# Fitting a nanobody to RADIALIS-like 4

The site on the plant protein RADIALIS-like 4 poses a mixed chemical problem. Its helices set acidic and basic side chains beside greasy ones, with a proline-containing loop alongside. A binder has to cover nonpolar surface while leaving the neighboring charges with partners or water.

Target: MASSSMSTSSWTAREDKQFEMALAKFDKDTPDRWQKIARAVGGKSTEEVKRHYELLLRDVNDIESGRYPQPRYRNTN

Starting nanobody: QVQLVESGGGLVQAGGSLRLSCAASGFTSSNYFAHWYRQAPGKEREWVAAISPAGYITHYADSVKGRFTISRDNAKNTVYLQMNSLKPEDTAVYYCNVRDILPDDSLRPYWGQGTQVTVSS

Backbone model:
């Protein structure tokens, strides 16, 4: 099944809010962390929540590695 | 067409405050990571602060932690940087950077033109 990233659906503003608040609340690496976060979001599975968290990690990892995003279209502006 | 326009820069005395704004237009949603960077003359561009799409997760460079606050108003698609206790070392062009989250979970960067902040002693 080629349900790549797009199949699981976009995240609504409400879902992103619940996700980010839940990440702060459930900040310990317990066995049920992702289940608690998924329950707080509503309408997303634990796997969808983990995948969404990976986007946050990518943004942070780019900063921590000293990599700075560059403009895709122009070197001068 | 996507545009980022920074504003709010200017000349301020050390110890003063400024609030920068980054108006994002052409976006259909607020589903993007936002950052502030700065570049002083003769120096490389450096990261300053980051904020998550919903605005509840923030990160700061050590040099500005406790003095700067990043925030966003998603109803206006605008990102802010509140800069307090400014020092001459904060003098730089400040750039807004957005990393748009595309449907395939790739991140597409956009940059603003920058706004000058000058802190006099």
């Amino acid at each position: 099944m080629a349900s790549s990233s797009m199949s699981t659906s976009s995240w609504t503003a409400r879902e992103d809010k619940q996700f980010e608040m839940a990440l702060a609340k459930f900040d310990k690496d317990t066995p049920d962390r992702w289940q608690k976060i998924a329950r707080a979001v509503g309408g997303k599975s634990t796997e969808e929540v983990k995948r969404h968290y990976e986007l946050l990690l990518r943004d942070v990892n780019d900063i921590e590695s000293g990599r700075y995003p560059q403009p895709r279209y122009r070197n001068t502006n | 067409q996507v545009q980022l326009v920074e504003s709010g820069g200017g000349l301020v005395q050390a110890g003063g405050s400024l609030r920068l704004s980054c108006a994002a237009s052409g976006f259909t949603s607020s589903n993007y990571f936002a950052h502030w960077y700065r570049q002083a003359p003769g120096k490389e561009r450096e990261w300053v602060a980051a904020i998550s799409p919903a605005g509840y997760i923030t990160h700061y460079a050590d040099s500005v932690k406790g003095r700067f606050t990043i925030s966003r108003d998603n109803a206006k698609n605008t990102v802010y940087l509140q800069m307090n206790s400014l020092k001459p070392e904060d003098t730089a062009v400040y750039y807004c950077n957005v990393r748009d989250i595309l449907p395939d979970d790739s991140l597409r960067p956009y940059w603003g033109q920058g706004t000058q902040v000058t802190v006099s002693s």

All structures and binding effects here come from computer prediction, not from experiment. Numbering runs sequentially along each chain rather than by an antibody scheme. Mutations are always in the binder, and each variant is compared with the parent, the best design up to that point.

## 1. P109D

Q: Binder P109, in CDR3, rests against target P69. What is the predicted binding verdict on P109D?

A: Favorable: binding is modelled as stronger, and this variant becomes the parent. Aspartate still lies against P69, while binder R99 loses its packing against target D62. These contacts do not explain the gain.

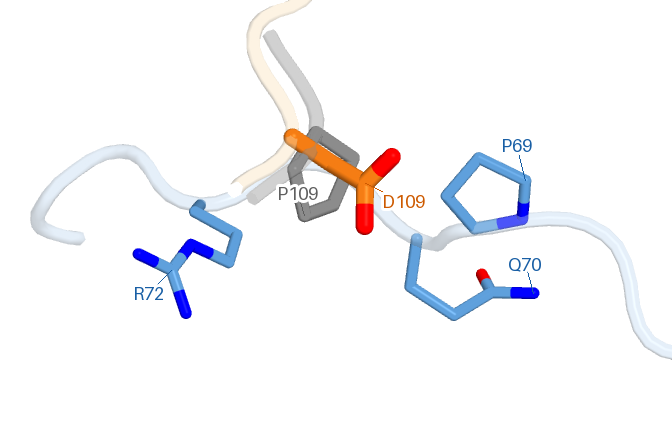
P109D near target P69, Q70 and R72, with the old side chain gray, the new one orange and target residues blue. These views use one predicted model apiece and draw its polar contacts as dashes; the description keeps to bonds found in a majority of the models.

## 2. Y56P

Q: Binder Y56, in CDR2, covers target K17, E20 and M21, and its backbone hydrogen-bonds to E20. Is it true that Y56P would impair recognition?

A: True, predicted recognition is severely impaired. The pose shifts, proline meets target A13, D16 and K17, and binder S52 switches its hydrogen bond from E20 to D16. Proline has neither a backbone NH nor a broad ring, which probably undoes the grip around E20.

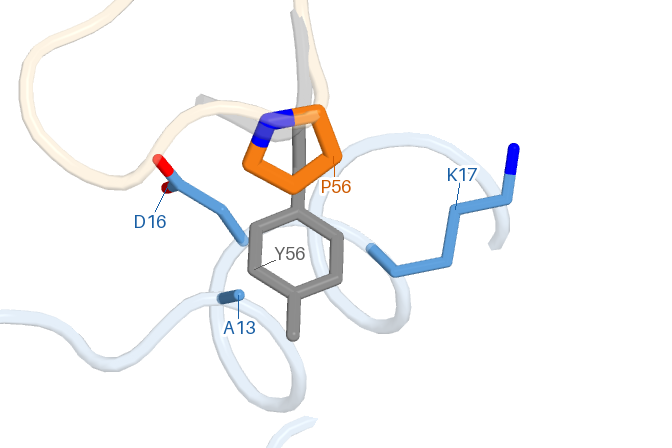
Y56P with target A13, D16 and K17, the old binder laid onto the new pose.

## 3. I101W

Q: Binder I101, in CDR3, only grazes target H52 and L55. Would you expect I101W to help engage the target?

A: No, it should greatly hinder engagement, and the model finds no reliable pose. The indole may be too large, though without dependable contacts that is a guess.

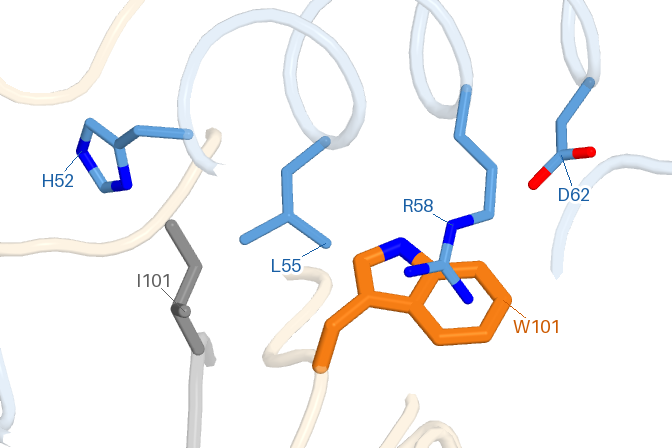
I101W laid onto the parent's pose, with target H52, L55, R58 and D62.

## 4. F33L

Q: Binder F33, in CDR1, lies across target L55, L56 and D59. Is binding enhanced by F33L?

A: Yes, predicted binding is enhanced, and the parent now carries P109D+F33L. Leucine keeps only the D59 contact, but binder L107 now meets target L55. A smaller hydrophobic group may let CDR3 share this patch.

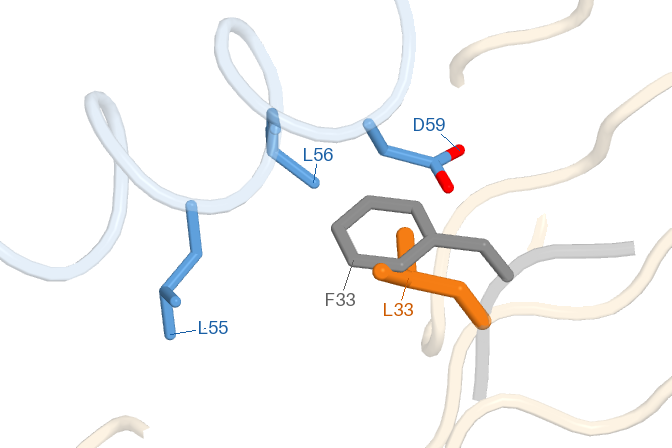
F33L beside target L55, L56 and D59.

## 5. S52R

Q: Binder S52, in CDR2, hydrogen-bonds to target E20. What is the verdict on S52R?

A: Unfavorable: computed binding is far weaker, with no trustworthy pose. Arginine could in principle pair with glutamate, but it is probably too long for a place where a short hydroxyl already reaches.

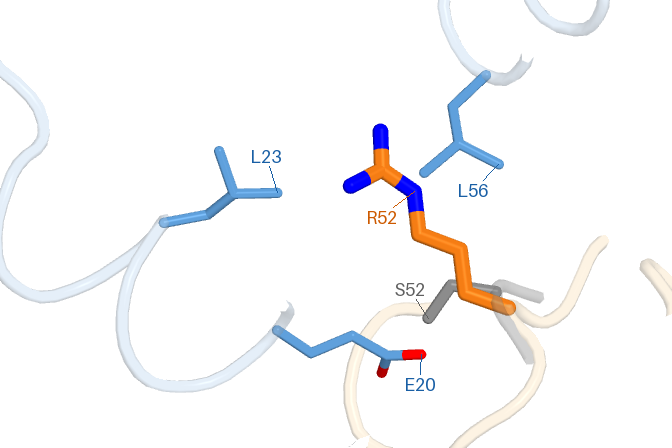
S52R near target E20, L23 and L56.

## 6. D105G

Q: Binder D105, in CDR3, touches target R51 and L55, salt-bridges to R51 and hydrogen-bonds to R58 through its backbone. Would D105G impair recognition?

A: Yes, modelled recognition is impaired. Glycine merely brushes L55, and both polar links vanish. Losing the partner for R51 is a likely cause, perhaps along with a floppier loop.

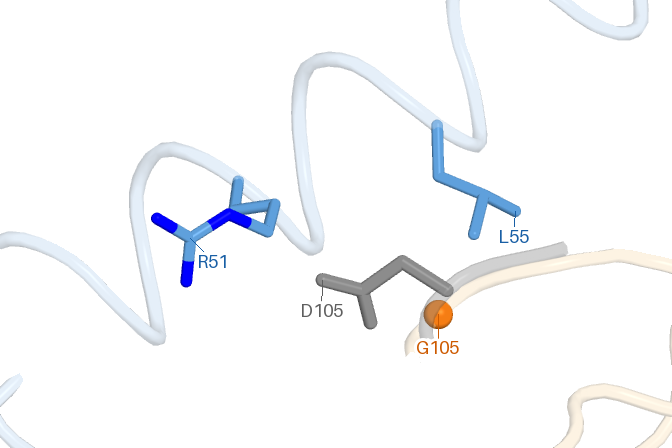
D105G beside target R51 and L55.

## 7. S52T+L107F+D109M

Q: Binder S52 bonds to target E20, while CDR3 residues L107 and D109 touch target L55 and P69, respectively. Would you expect S52T+L107F+D109M to help?

A: No, it should hinder engagement badly. Threonine keeps the E20 bond and presses on E20 and L56, phenylalanine spans L55, R58 and D59, and methionine retains P69. Binder N31 leaves target W11. The added contacts do not explain the decline, and no single mutation can be blamed.

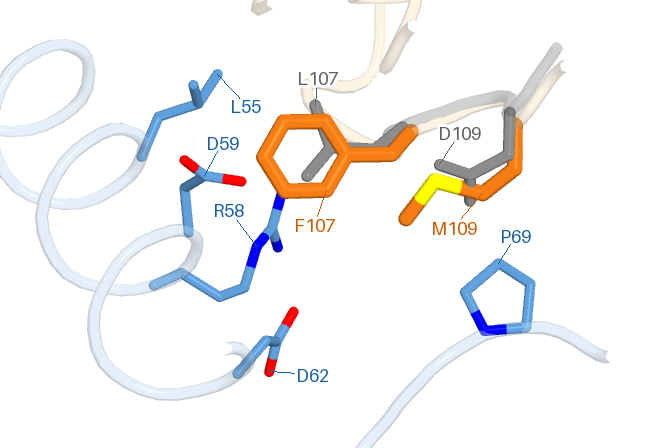
L107F and D109M with target L55, R58, D59, D62 and P69.

## 8. S52R+S106H+D109G

Q: Besides the contacts of binder S52 with target E20 and D109 with P69, the parent's CDR3 residue S106 skims target R58. Is binding enhanced by S52R+S106H+D109G?

A: No, predicted binding is greatly diminished, and the placement is uncertain. S52R does this on its own, so little can be learned about the other two mutations.

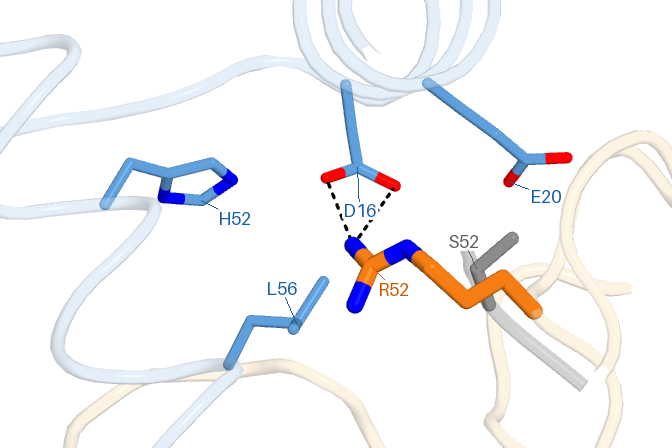
S52R amid target D16, E20, H52 and L56.

## 9. L33R

Q: Binder L33 sits against target D59. What is the verdict on L33R?

A: Unfavorable: binding is expected to be much weaker. Arginine salt-bridges to D59, touches L56 and hydrogen-bonds to the L55 backbone. However, binder L107 loses L55, and binder N31 trades packing on target W11 for a hydrogen bond to its backbone. Placing a charge among leucines plausibly costs more than the new bonds repay.

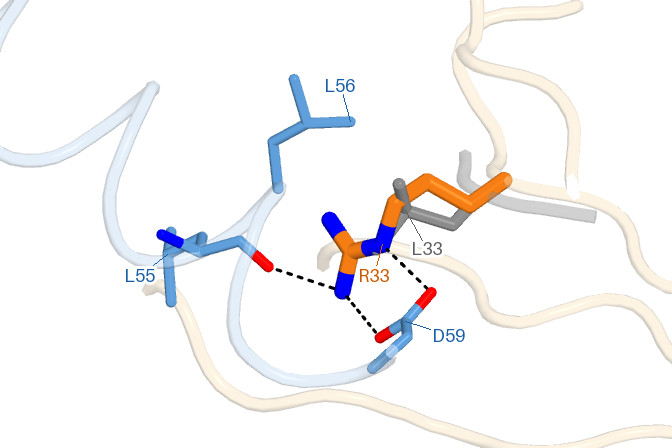
L33R with target L55, L56 and D59.

## 10. H35F

Q: Binder H35, in CDR1, hydrogen-bonds to target D59 and leans on I63. Is it true that H35F would impair recognition?

A: True, computed recognition falls sharply, and no convincing pose emerges. Phenylalanine supplies a ring but no hydrogen-bond donor, which may deprive D59 of a needed partner.

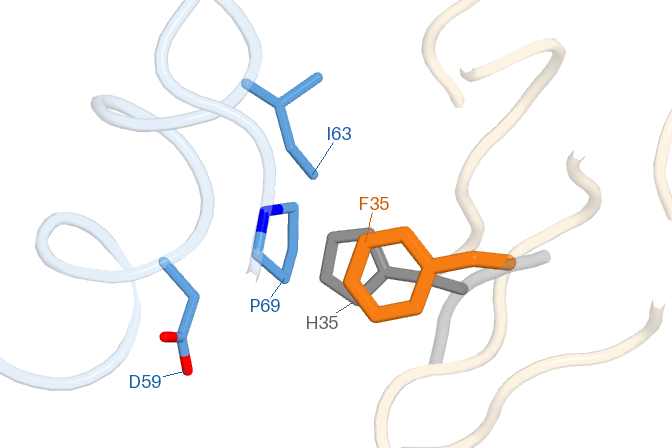
H35F near target D59, I63 and P69.

## 11. A50F

Q: Binder A50, in CDR2, makes glancing contact with target I63. Would you expect A50F to help?

A: No, it should hinder engagement. The ring reaches target V60, but the pose moves, binder R99 loses its salt bridge to target D62, and binder N31 leaves W11. The bulk seems to be accommodated at the expense of contacts elsewhere.

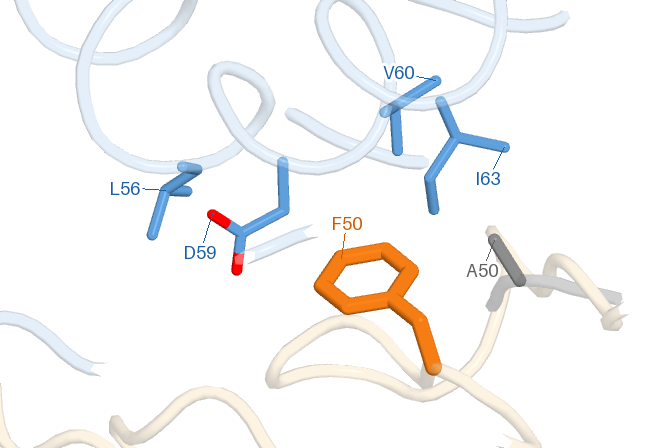
A50F among target L56, D59, V60 and I63.

## 12. H35N

Q: Binder H35 still bonds to target D59 and touches I63. Is binding enhanced by H35N?

A: No, modelled binding is greatly diminished, without a credible pose. Asparagine can donate hydrogen bonds, so polarity alone appears insufficient. Taken with H35F, this suggests that the position needs histidine's combination of ring shape and donor placement.

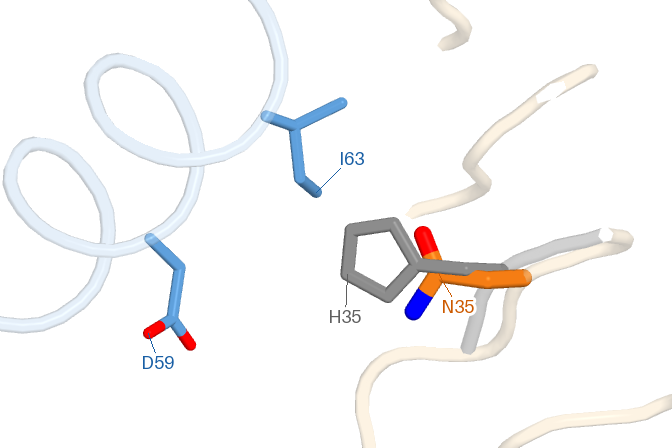
H35N beside target D59 and I63.

## 13. D109S

Q: Binder D109 rests on target P69. What is the verdict on D109S?

A: Unfavorable: predicted binding is weaker. Serine touches P69 too, so the contacts offer no explanation. Since aspartate outperforms both proline and serine, its negative charge may matter.

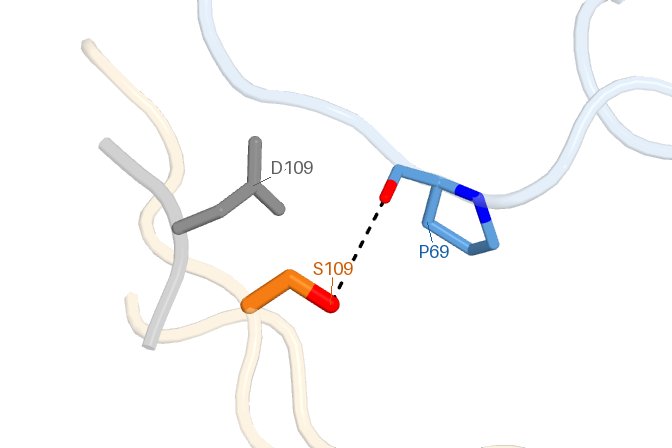
D109S beside target P69.

## 14. A50K+G55F+N97I

Q: Binder A50 grazes target I63, the G55 backbone in CDR2 bonds to E20, and N97 in CDR3 brushes P69. Would A50K+G55F+N97I impair recognition?

A: Yes, the model predicts severe impairment. Lysine gains a salt bridge to target D59, phenylalanine preserves the E20 backbone bond, and isoleucine stays marginal. Binder H59 loses target V60. Crowding at position 50 would agree with A50F, but the three effects cannot be separated.

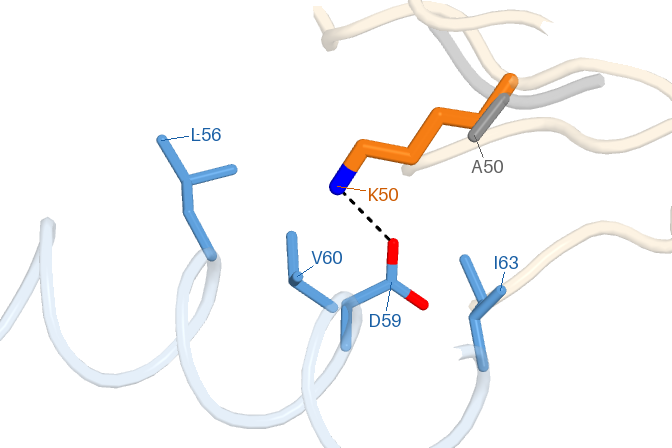
A50K among target L56, D59, V60 and I63.

## 15. L33F+A54G+I57R

Q: Binder L33 touches target D59. In CDR2, A54 contacts target D16, K17 and E20, with a backbone bond to E20, and I57 also rests on E20. Would you expect L33F+A54G+I57R to help?

A: Yes, it should help, and this variant becomes the parent. Phenylalanine again covers L55, L56 and D59, glycine keeps just the backbone bond, and arginine only skirts target E20, L23 and L56. Binder Y37 gains target P69, while binder R99 nears the like-charged target R58.

Because leucine beat phenylalanine earlier, the CDR2 pair may supply the gain, perhaps through a freer turn or positive charge near the acidic helix. Neither mutation is tested alone.

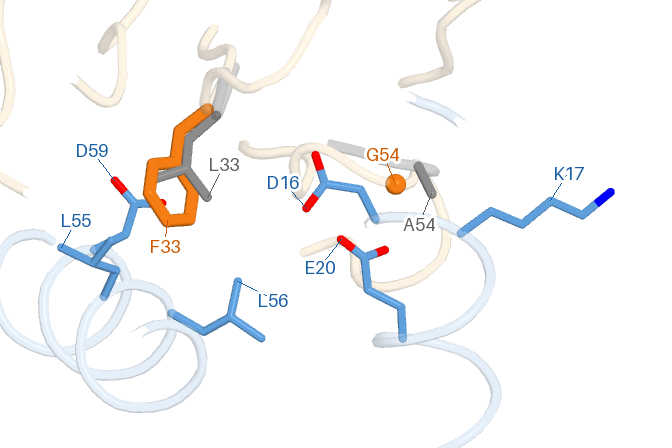
A54G and L33F with target D16, K17, E20, L55, L56 and D59.

## 16. S30H

Q: Binder S30, in CDR1, lightly touches target A13. Is binding enhanced by S30H?

A: No, computed binding is much diminished. Histidine meets target T12, A13 and D16 and hydrogen-bonds to D16, but binder N31 loses W11 and binder P53 loses D16. The larger side chain may displace useful neighbors.

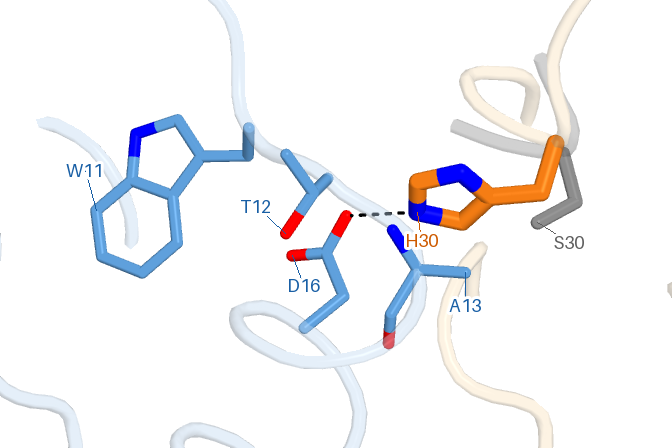
S30H with target W11, T12, A13 and D16.

## 17. F33A

Q: The restored binder F33 spans target L55, L56 and D59. What is the verdict on F33A?

A: Unfavorable: predicted binding is far weaker, and the pose cannot be trusted. Both leucine and phenylalanine serve here, so a methyl group probably covers too little of the patch.

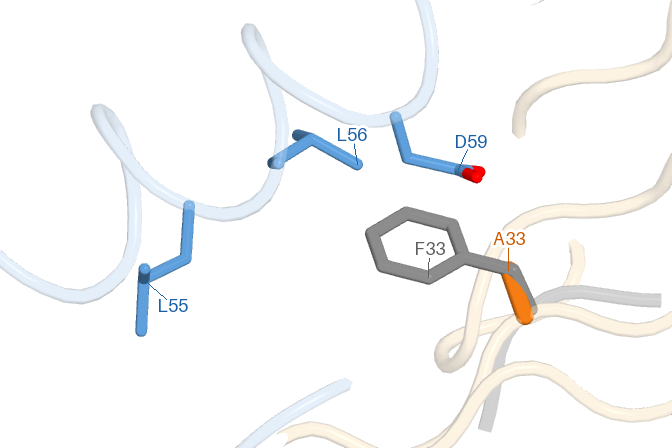
F33A near target L55, L56 and D59.

## 18. H59Y

Q: Binder H59, in CDR2, lies against target V60. Is it true that H59Y would impair recognition?

A: True, modelled recognition is heavily impaired. Tyrosine retains V60, while binder R57 and D105 add packing against target L56 and R51, respectively. Nothing in these contacts accounts for the drop.

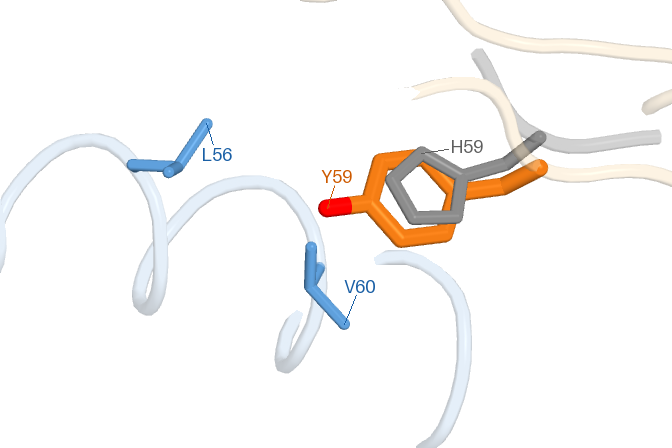
H59Y beside target L56 and V60.

## What this target wants

The best design is variant 15, which differs from the start by A54G+I57R+P109D. It has a confidently modelled interface and is predicted to bind far better than the starting nanobody.

Final nanobody: QVQLVESGGGLVQAGGSLRLSCAASGFTSSNYFAHWYRQAPGKEREWVAAISPGGYRTHYADSVKGRFTISRDNAKNTVYLQMNSLKPEDTAVYYCNVRDILPDDSLRDYWGQGTQVTVSS

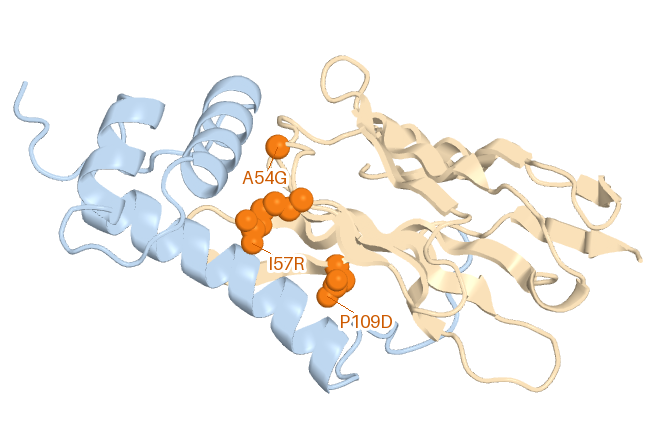
The final complex, with the target pale blue, the binder pale orange and side chains that differ from the start as orange spheres.

Around target E20, the predictions favor a compact set of hydrogen bonds from binder S52 and the backbones of G54, G55 and Y56, with the tyrosine also covering target K17 and M21. G54 and R57 are supported only as part of a combination.

On the other helix, they favor a substantial hydrophobe, leucine or phenylalanine, at binder position 33 beside target L55, L56 and D59. They also favor binder H35 bonded to D59, H59 against V60, and an acid at 105 facing R51. Binder R99 pairs with target D59 and D62, although it is never mutated.

At the target's loop, aspartate is the preferred residue at binder position 109, beside P69. The untested framework residues Y37, R45, W47 and W111 together cover target Y68 through P71.

The predictions disfavor proline at binder position 56, arginine or alanine at 33, and the bulkier replacements tried alone at 30, 50, 52, 59 and 101. An extra contact or salt bridge is not enough reason to keep a mutation, especially when neighboring contacts are lost to make room.